# Fitting a minibinder to a tail fiber protein

This site on the tail fiber protein of Congzhengia minquanensis poses a problem of mixed chemistry. A helix rich in alanine and leucine lies beside aromatic strand residues and charged loops, so a binder must cover greasy surface while accommodating the polar groups around it. All complexes and binding outcomes here are predicted by computer, not measured.

Target sequence: MEDGINDAHKLAEDLYSMLVGFVSYYCKDTAPDGWVVCDGRALSRTTYSALFNIIGITFGSGDGSTTFNIPDLRGEFIRGYDAGRGIDNGRVFGGAQNGTRLTTDEHGVRYVSDGEDNKTVRAHEGGNASLGNNINSIATRPRNVALLPCIYTGVHKTE

Starting minibinder, 86 residues: GKSPTRQFLDLLEEFLALALQAETDEEFDRLFAEYERKQAELYDKLRAKDPDDNSLDTLAFLAASMSASKQTIKDTVFEYAFKNRQ

This is the structural model for those sequences.
Amino acid sequence: MEDGINDAHKLAEDLYSMLVGFVSYYCKDTAPDGWVVCDGRALSRTTYSALFNIIGITFGSGDGSTTFNIPDLRGEFIRGYDAGRGIDNGRVFGGAQNGTRLTTDEHGVRYVSDGEDNKTVRAHEGGNASLGNNINSIATRPRNVALLPCIYTGVHKTE
Amino acid sequence: GKSPTRQFLDLLEEFLALALQAETDEEFDRLFAEYERKQAELYDKLRAKDPDDNSLDTLAFLAASMSASKQTIKDTVFEYAFKNRQ
Repeated sequence: MEDGINDAHKLAEDLYSMLVGFVSYYCKDTAPDGWVVCDGRALSRTTYSALFNIIGITFGSGDGSTTFNIPDLRGEFIRGYDAGRGIDNGRVFGGAQNGTRLTTDEHGVRYVSDGEDNKTVRAHEGGNASLGNNINSIATRPRNVALLPCIYTGVHKTE
Repeated sequence: GKSPTRQFLDLLEEFLALALQAETDEEFDRLFAEYERKQAELYDKLRAKDPDDNSLDTLAFLAASMSASKQTIKDTVFEYAFKNRQ
């Protein structure tokens, strides 16, 4: 009889923990209970042990002994980890990547490449460097909406 | 008073204690449907009392995840029950 009650308690905790470590975007600017904003901060390895067991020190080792870091996803675009597919070679899991930029020179030529087709696109012909003043690159980014990146910790307020 | 999270866990634990004794898929499905009903009623009561409690947003997400994972939960419960009969 007591064994069945203990099994139910343990299974309930296991089921609630199955989503620990998942990231989602929340439509308010503060994280809901159980979630923490992915802001790169250090968390206690003991208080957040379920999360620590999943992500370890992948995103930073905290103080080196009692804490660990969660990812900082603020302002980041997420790309699927390549995992051996071969179209994003050399990527380290959890690693950051700088954005792609348009590059110009004093002749007004701009270069855009994507790794797939290696095409160079001339932005201007005839040496009219309309970007003027020796601008070397222009950041490109899709139109976007900013939502709150949160990671589920399984740690809820108890009071 | 119990926190909303504790109340939701109590319902889940009550369901699991019964489900661990289920011998058929039909019996499990009935117990699971009753659990879903009780969980929805609890959510409505708690949200009515505190419309701005963001812990309920997390608990609704977890509840939906449990419903979407019904077959996985059933398989896990039956596996647990089989091992404990040995």

The binder meets the target mainly through its helices 1 and 3. Each round changes the current lead, initially the starting design, and is judged against it.

## Along the target's helix

In round 1, Phe8 to Leu in binder helix 1 is predicted to lower affinity. The ring only grazes target Tyr16, and leucine has no steady contact. Several contacts elsewhere disappear, so the ring may help position its neighbours. The change is dropped.

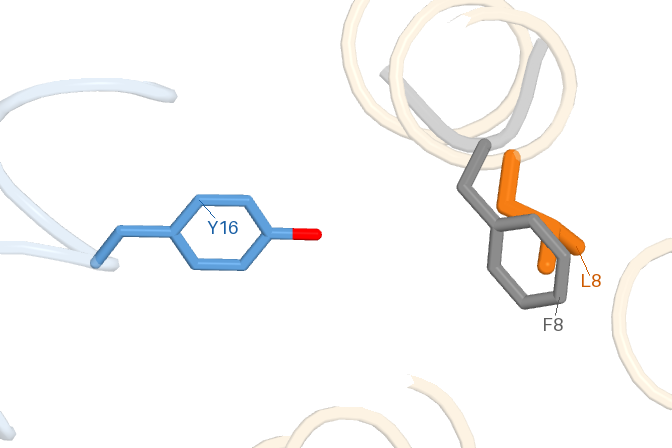
Phe8 to Leu near target Tyr16, with the old side chain gray, the new one orange and target residues blue. In every panel, a dashed line is a polar contact in that particular model; the text follows the consensus of the predictions, so the two can differ.

Round 2 pairs Leu16 to Phe in helix 1 with Met66 to Val in helix 3, and modelled binding is about the same. Phenylalanine covers the same target residues as leucine (Ala8, Leu11, Ala12 and Leu15), while valine keeps methionine's contact with target Leu15. Neither is kept.

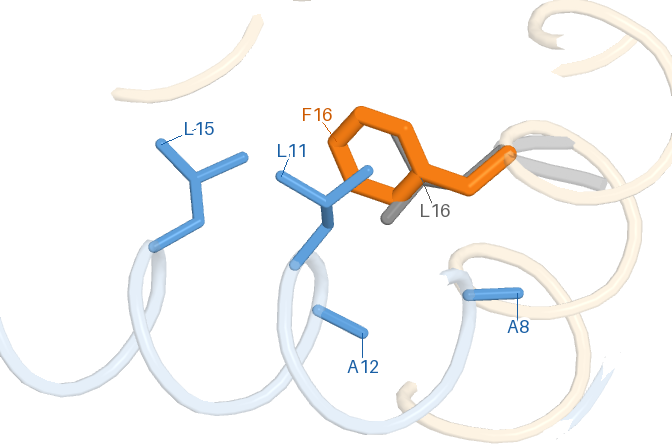
Leu16 to Phe against target Ala8, Leu11, Ala12 and Leu15.

Modelling round 3, Phe61 to Leu with Leu62 to Ile in helix 3, suggests essentially unchanged binding. Leucine still rests on target Leu19 and Trp35, while isoleucine holds target Tyr16 but loses Tyr152. Staying hydrophobic may be enough to preserve this patch, and the lead stands.

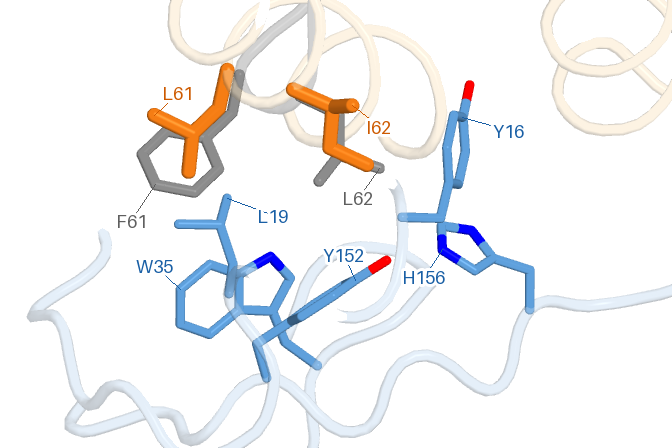
Phe61 to Leu and Leu62 to Ile near target Tyr16, Leu19, Trp35 and Tyr152.

When round 4 introduces Ser69 to Met and Val77 to Phe in helix 3, predicted binding hardly moves. The larger side chains turn glancing contacts into packing on target Met18 and Leu11, respectively. Binder Tyr80 and Asn84 lose their hold on target Asp7, perhaps cancelling the gain. The pair is set aside.

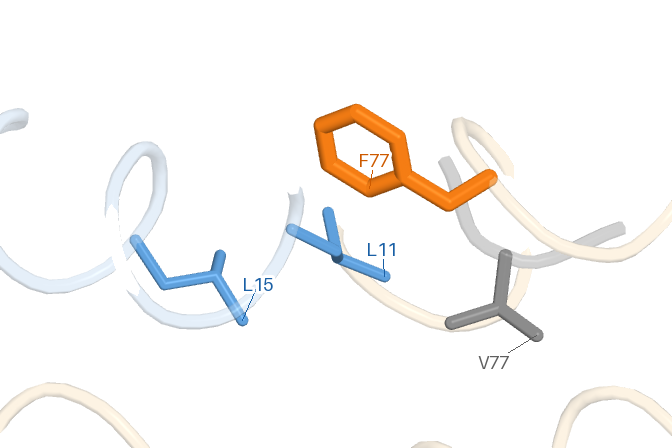
Val77 to Phe beside target Leu11 and Leu15.

In round 5, Leu16 to Phe alone is predicted to lower affinity sharply, and is rejected. No reliable pose emerges. The ring may crowd the spot leucine fills around target Leu15, with the shorter binder Val66 having made room in round 2.

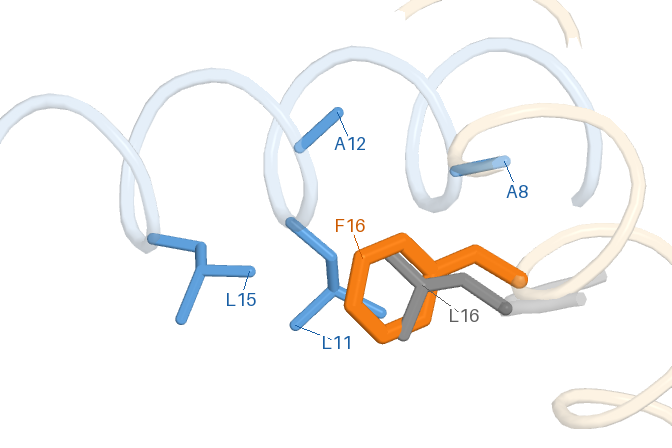
Leu16 to Phe with target Ala8, Leu11, Ala12 and Leu15.

Round 6 tries Leu20 to Val in helix 1, and the modelled variant binds worse. Leucine lies against target Asp7 and Ala8, whereas valine merely brushes Leu11. Valine branches close to the backbone and probably lacks the reach, so leucine stays.

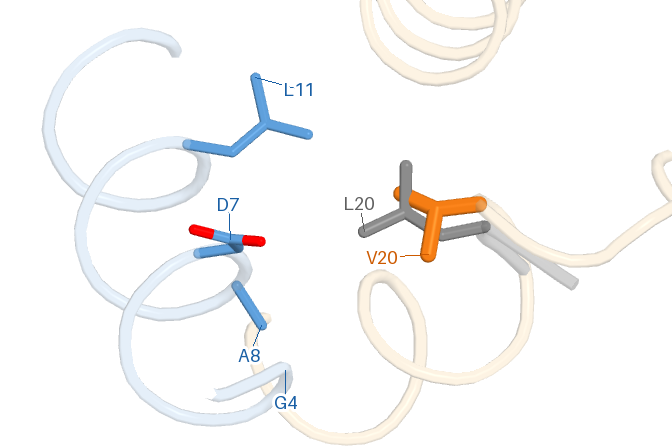
Leu20 to Val near target Asp7, Ala8 and Leu11.

Modelling round 7, Leu12 to Lys in helix 1 with Ser65 to Leu in helix 3, suggests much poorer binding. Originally Leu12 packs against target Ala12 and Tyr16, and Ser65 skims target Leu19. The variant has no dependable pose and is discarded. Burying a charge could be costly, though added bulk at 65 may also contribute.

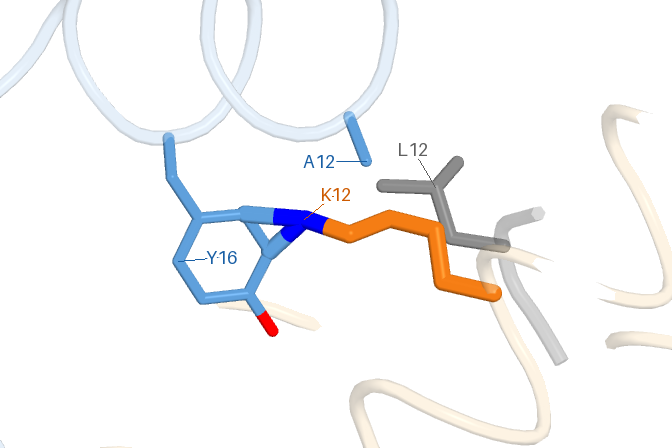
Leu12 to Lys by target Ala12 and Tyr16.

When round 8 introduces Glu13 to Arg in helix 1, predicted binding weakens. Glutamate hydrogen-bonds to target His9 and touches Ala12, while arginine only packs on the histidine. Losing a hydrogen-bond acceptor is a plausible cause, and glutamate is retained.

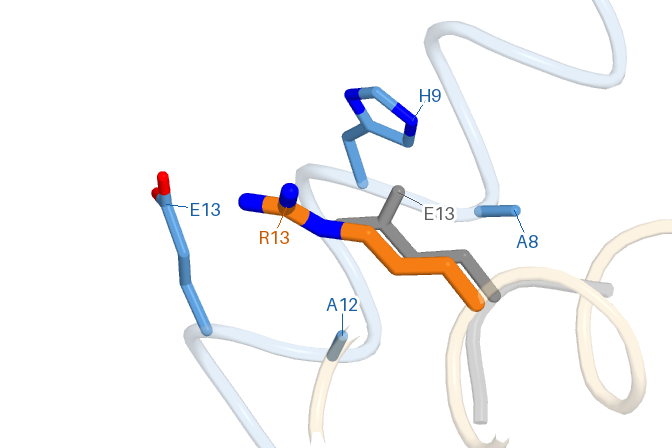
Glu13 to Arg beside target His9 and Ala12.

In round 9, Leu9 to Pro in helix 1 with Ser69 to Ala in helix 3 is predicted to lower affinity greatly. Proline still meets target Tyr16, and alanine loses only a faint contact with target Met18. The contacts explain little, but proline lacks a backbone NH and may distort the helix. Both are dropped.

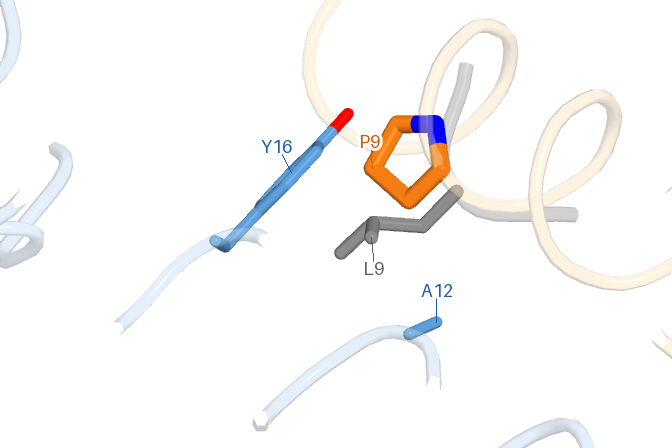
Leu9 to Pro near target Ala12 and Tyr16.

Round 10 combines Leu9 to His with Phe61 to Ile, and modelled binding is far worse. Histidine keeps target Tyr16 and adds Ala12, but puts a polar ring on greasy surface. Isoleucine loses target Trp35 and scarcely reaches Leu19. Either could be responsible, and neither is kept.

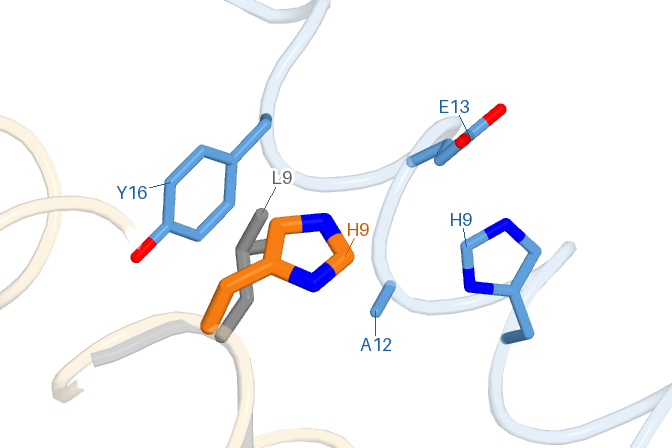
Leu9 to His with target His9, Ala12, Glu13 and Tyr16.

## Where the helix meets the loops

Modelling round 11, Thr5 to Tyr in helix 1, suggests better binding. Threonine touches and hydrogen-bonds to target His156. Tyrosine gives up that bond but packs against both His156 and target Tyr16, and bridging the two rings probably outweighs the loss. This becomes the current lead.

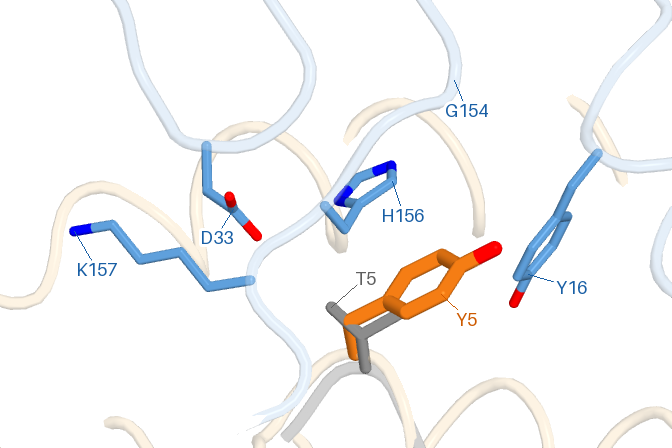
Thr5 to Tyr near target Tyr16 and His156.

When round 12 introduces Arg6 to Glu in helix 1 and Asn54 to Asp in helix 3, predicted binding improves. Arginine barely reaches target His9, whereas glutamate settles against target Thr158. Aspartate keeps asparagine's contact with target Pro32 but loses its hydrogen bond to Lys28. Added negative charge may suit target Lys28 and Lys157, though the two effects cannot be separated. Both are carried forward.

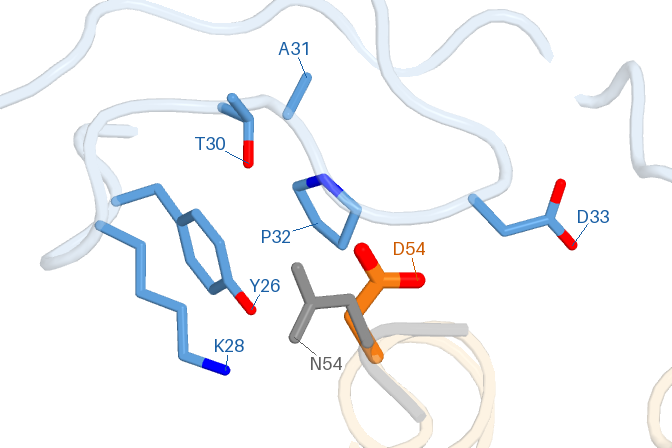
Asn54 to Asp by target Lys28, Pro32 and Asp33.

## The ends of the interface

In round 13, Leu20 to Ile with Ile73 to Leu in helix 3 is predicted to lower affinity steeply. Position 73 still contacts target Leu15, but position 20 lets go of target Asp7 and Ala8. As with valine, early branching may be the trouble, although the second change could share the blame. The lead is unchanged.

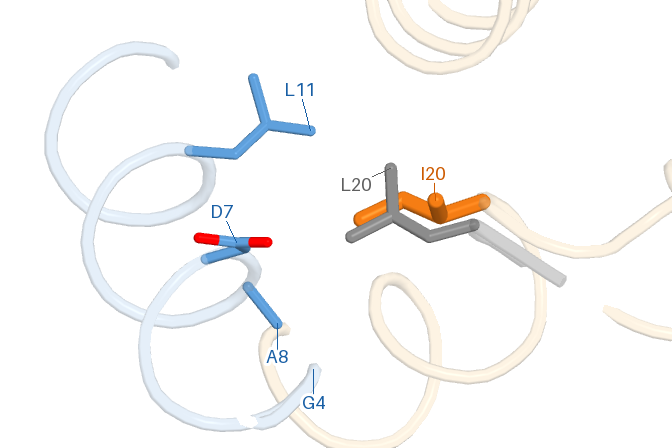
Leu20 to Ile near target Asp7, Ala8 and Leu11.

Round 14 joins Glu6 to Asp with Gln39 to Lys in helix 2, and the modelled variant binds far worse. The shorter acid only grazes target Thr158 and Glu159, and lysine loses glutamine's light touch on target Tyr16. Binder Ser3 also loses its hydrogen bond to the backbone of target Lys157. Reach may matter at position 6, but neither change is tested alone, and both are dropped.

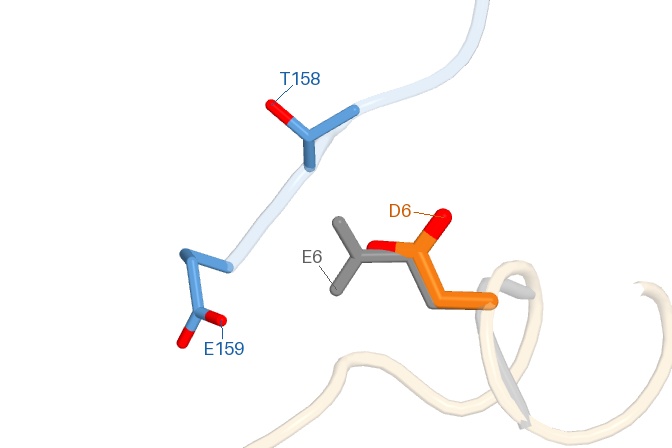
Glu6 to Asp beside target Thr158 and Glu159.

## The aromatic patch and its polar surroundings

Modelling round 15, Ser3 to Thr in the binder's opening loop with Phe61 to Trp, suggests stronger binding. Threonine keeps target Thr158, trading the Lys157 backbone bond for contact with Glu159. Tryptophan retains target Leu19 and Trp35 and extends to Tyr152, while binder Asp54 gains a salt bridge to target Lys28. The broader ring plausibly fills this patch better, but the credit belongs to the pair, which joins the current lead.

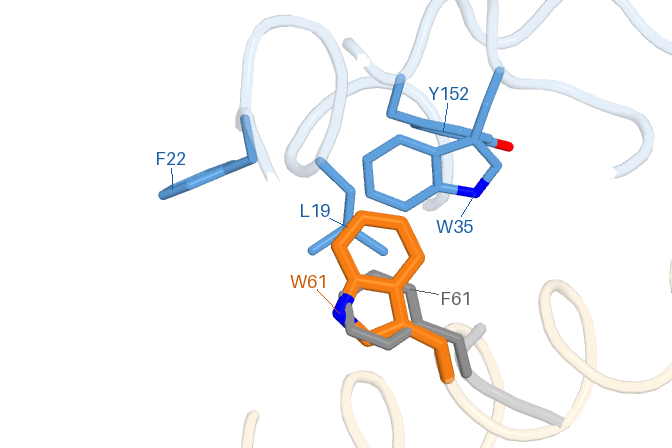
Phe61 to Trp among target Leu19, Phe22, Trp35 and Tyr152.

When round 16 introduces Tyr80 to Arg and Asn84 to Val in helix 3, predicted binding stays about level. Both hydrogen bonds to target Asp7 vanish, and valine finds no steady partner. Arginine forms a salt bridge with target Asp14, which may compensate. The pair is not adopted.

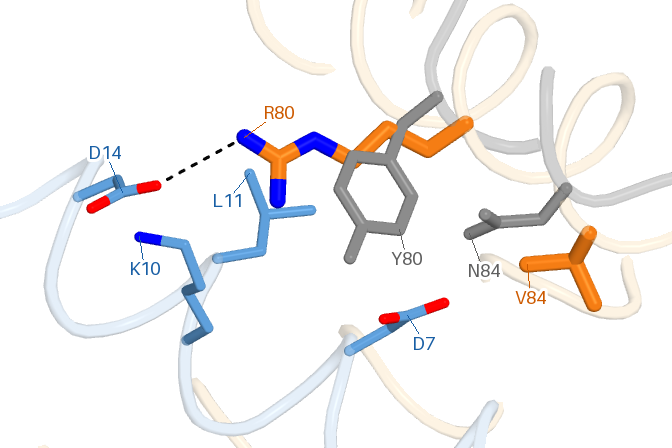
Tyr80 to Arg and Asn84 to Val near target Asp7 and Asp14.

In round 17, Leu16 to Phe with Asp57 to Phe in helix 3 is predicted to lower affinity. Position 16 keeps its target partners. Phe57 packs on target Tyr26, Pro32 and Trp35, but aspartate's hydrogen bond to Tyr26 is gone, as is the salt bridge from binder Asp54 to target Lys28. Lost polar pairing or crowding at 16 could explain the result, and both changes are rejected.

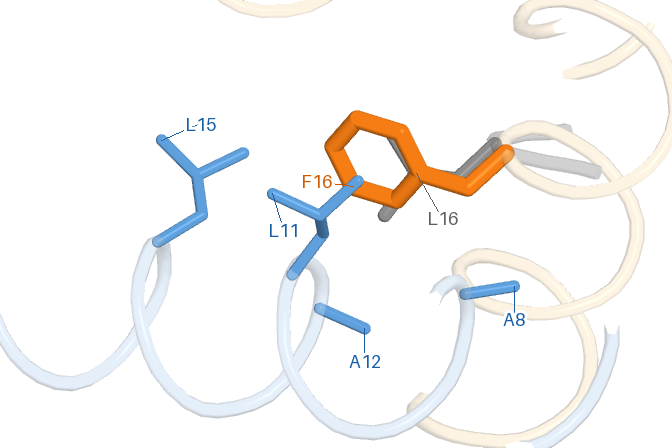
Leu16 to Phe facing target Ala8, Leu11, Ala12 and Leu15.

## What this target wants

The best design comes from round 15 and carries Ser3 to Thr, Thr5 to Tyr, Arg6 to Glu, Asn54 to Asp and Phe61 to Trp. It is predicted to bind far better than the start, with a confidently modelled interface.

Final sequence: GKTPYEQFLDLLEEFLALALQAETDEEFDRLFAEYERKQAELYDKLRAKDPDDDSLDTLAWLAASMSASKQTIKDTVFEYAFKNRQ

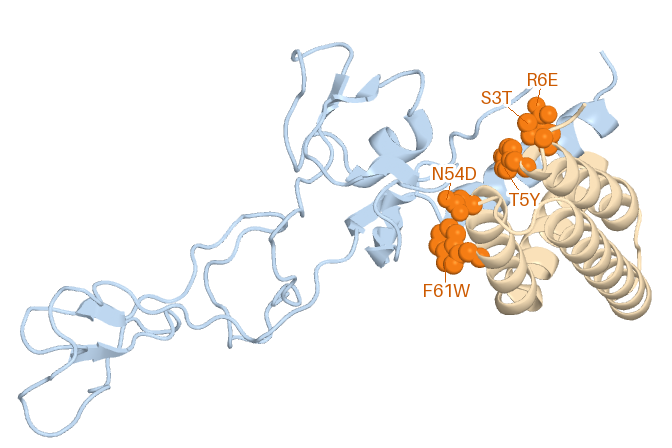
The whole final complex, with the target pale blue, the binder pale orange and side chains that differ from the start as orange spheres.

The predictions favor leucines at binder positions 9, 12, 16 and 20 along the target's helix, supported by hydrophobic residues at 62, 66 and 73. They favor tyrosine at 5, bridging target Tyr16 and His156, and phenylalanine over leucine at 8. Tryptophan at 61 covers target Leu19, Trp35 and Tyr152, and was gained together with threonine at 3.

Around that core, the favored design has polar partners: binder Glu6 at target Thr158, Glu13 at His9, Asp54 at Lys28, Asp57 at Tyr26, and Thr58 at Trp35 and the Asp33 backbone. Binder positions 80 and 84 appear more flexible.

The models argue against valine at 20, arginine at 13, and phenylalanine at 16 while Met66 remains. With less certainty, because they came in pairs, they also disfavor proline or histidine at 9, lysine at 12, isoleucine at 20 or 61, and aspartate at 6.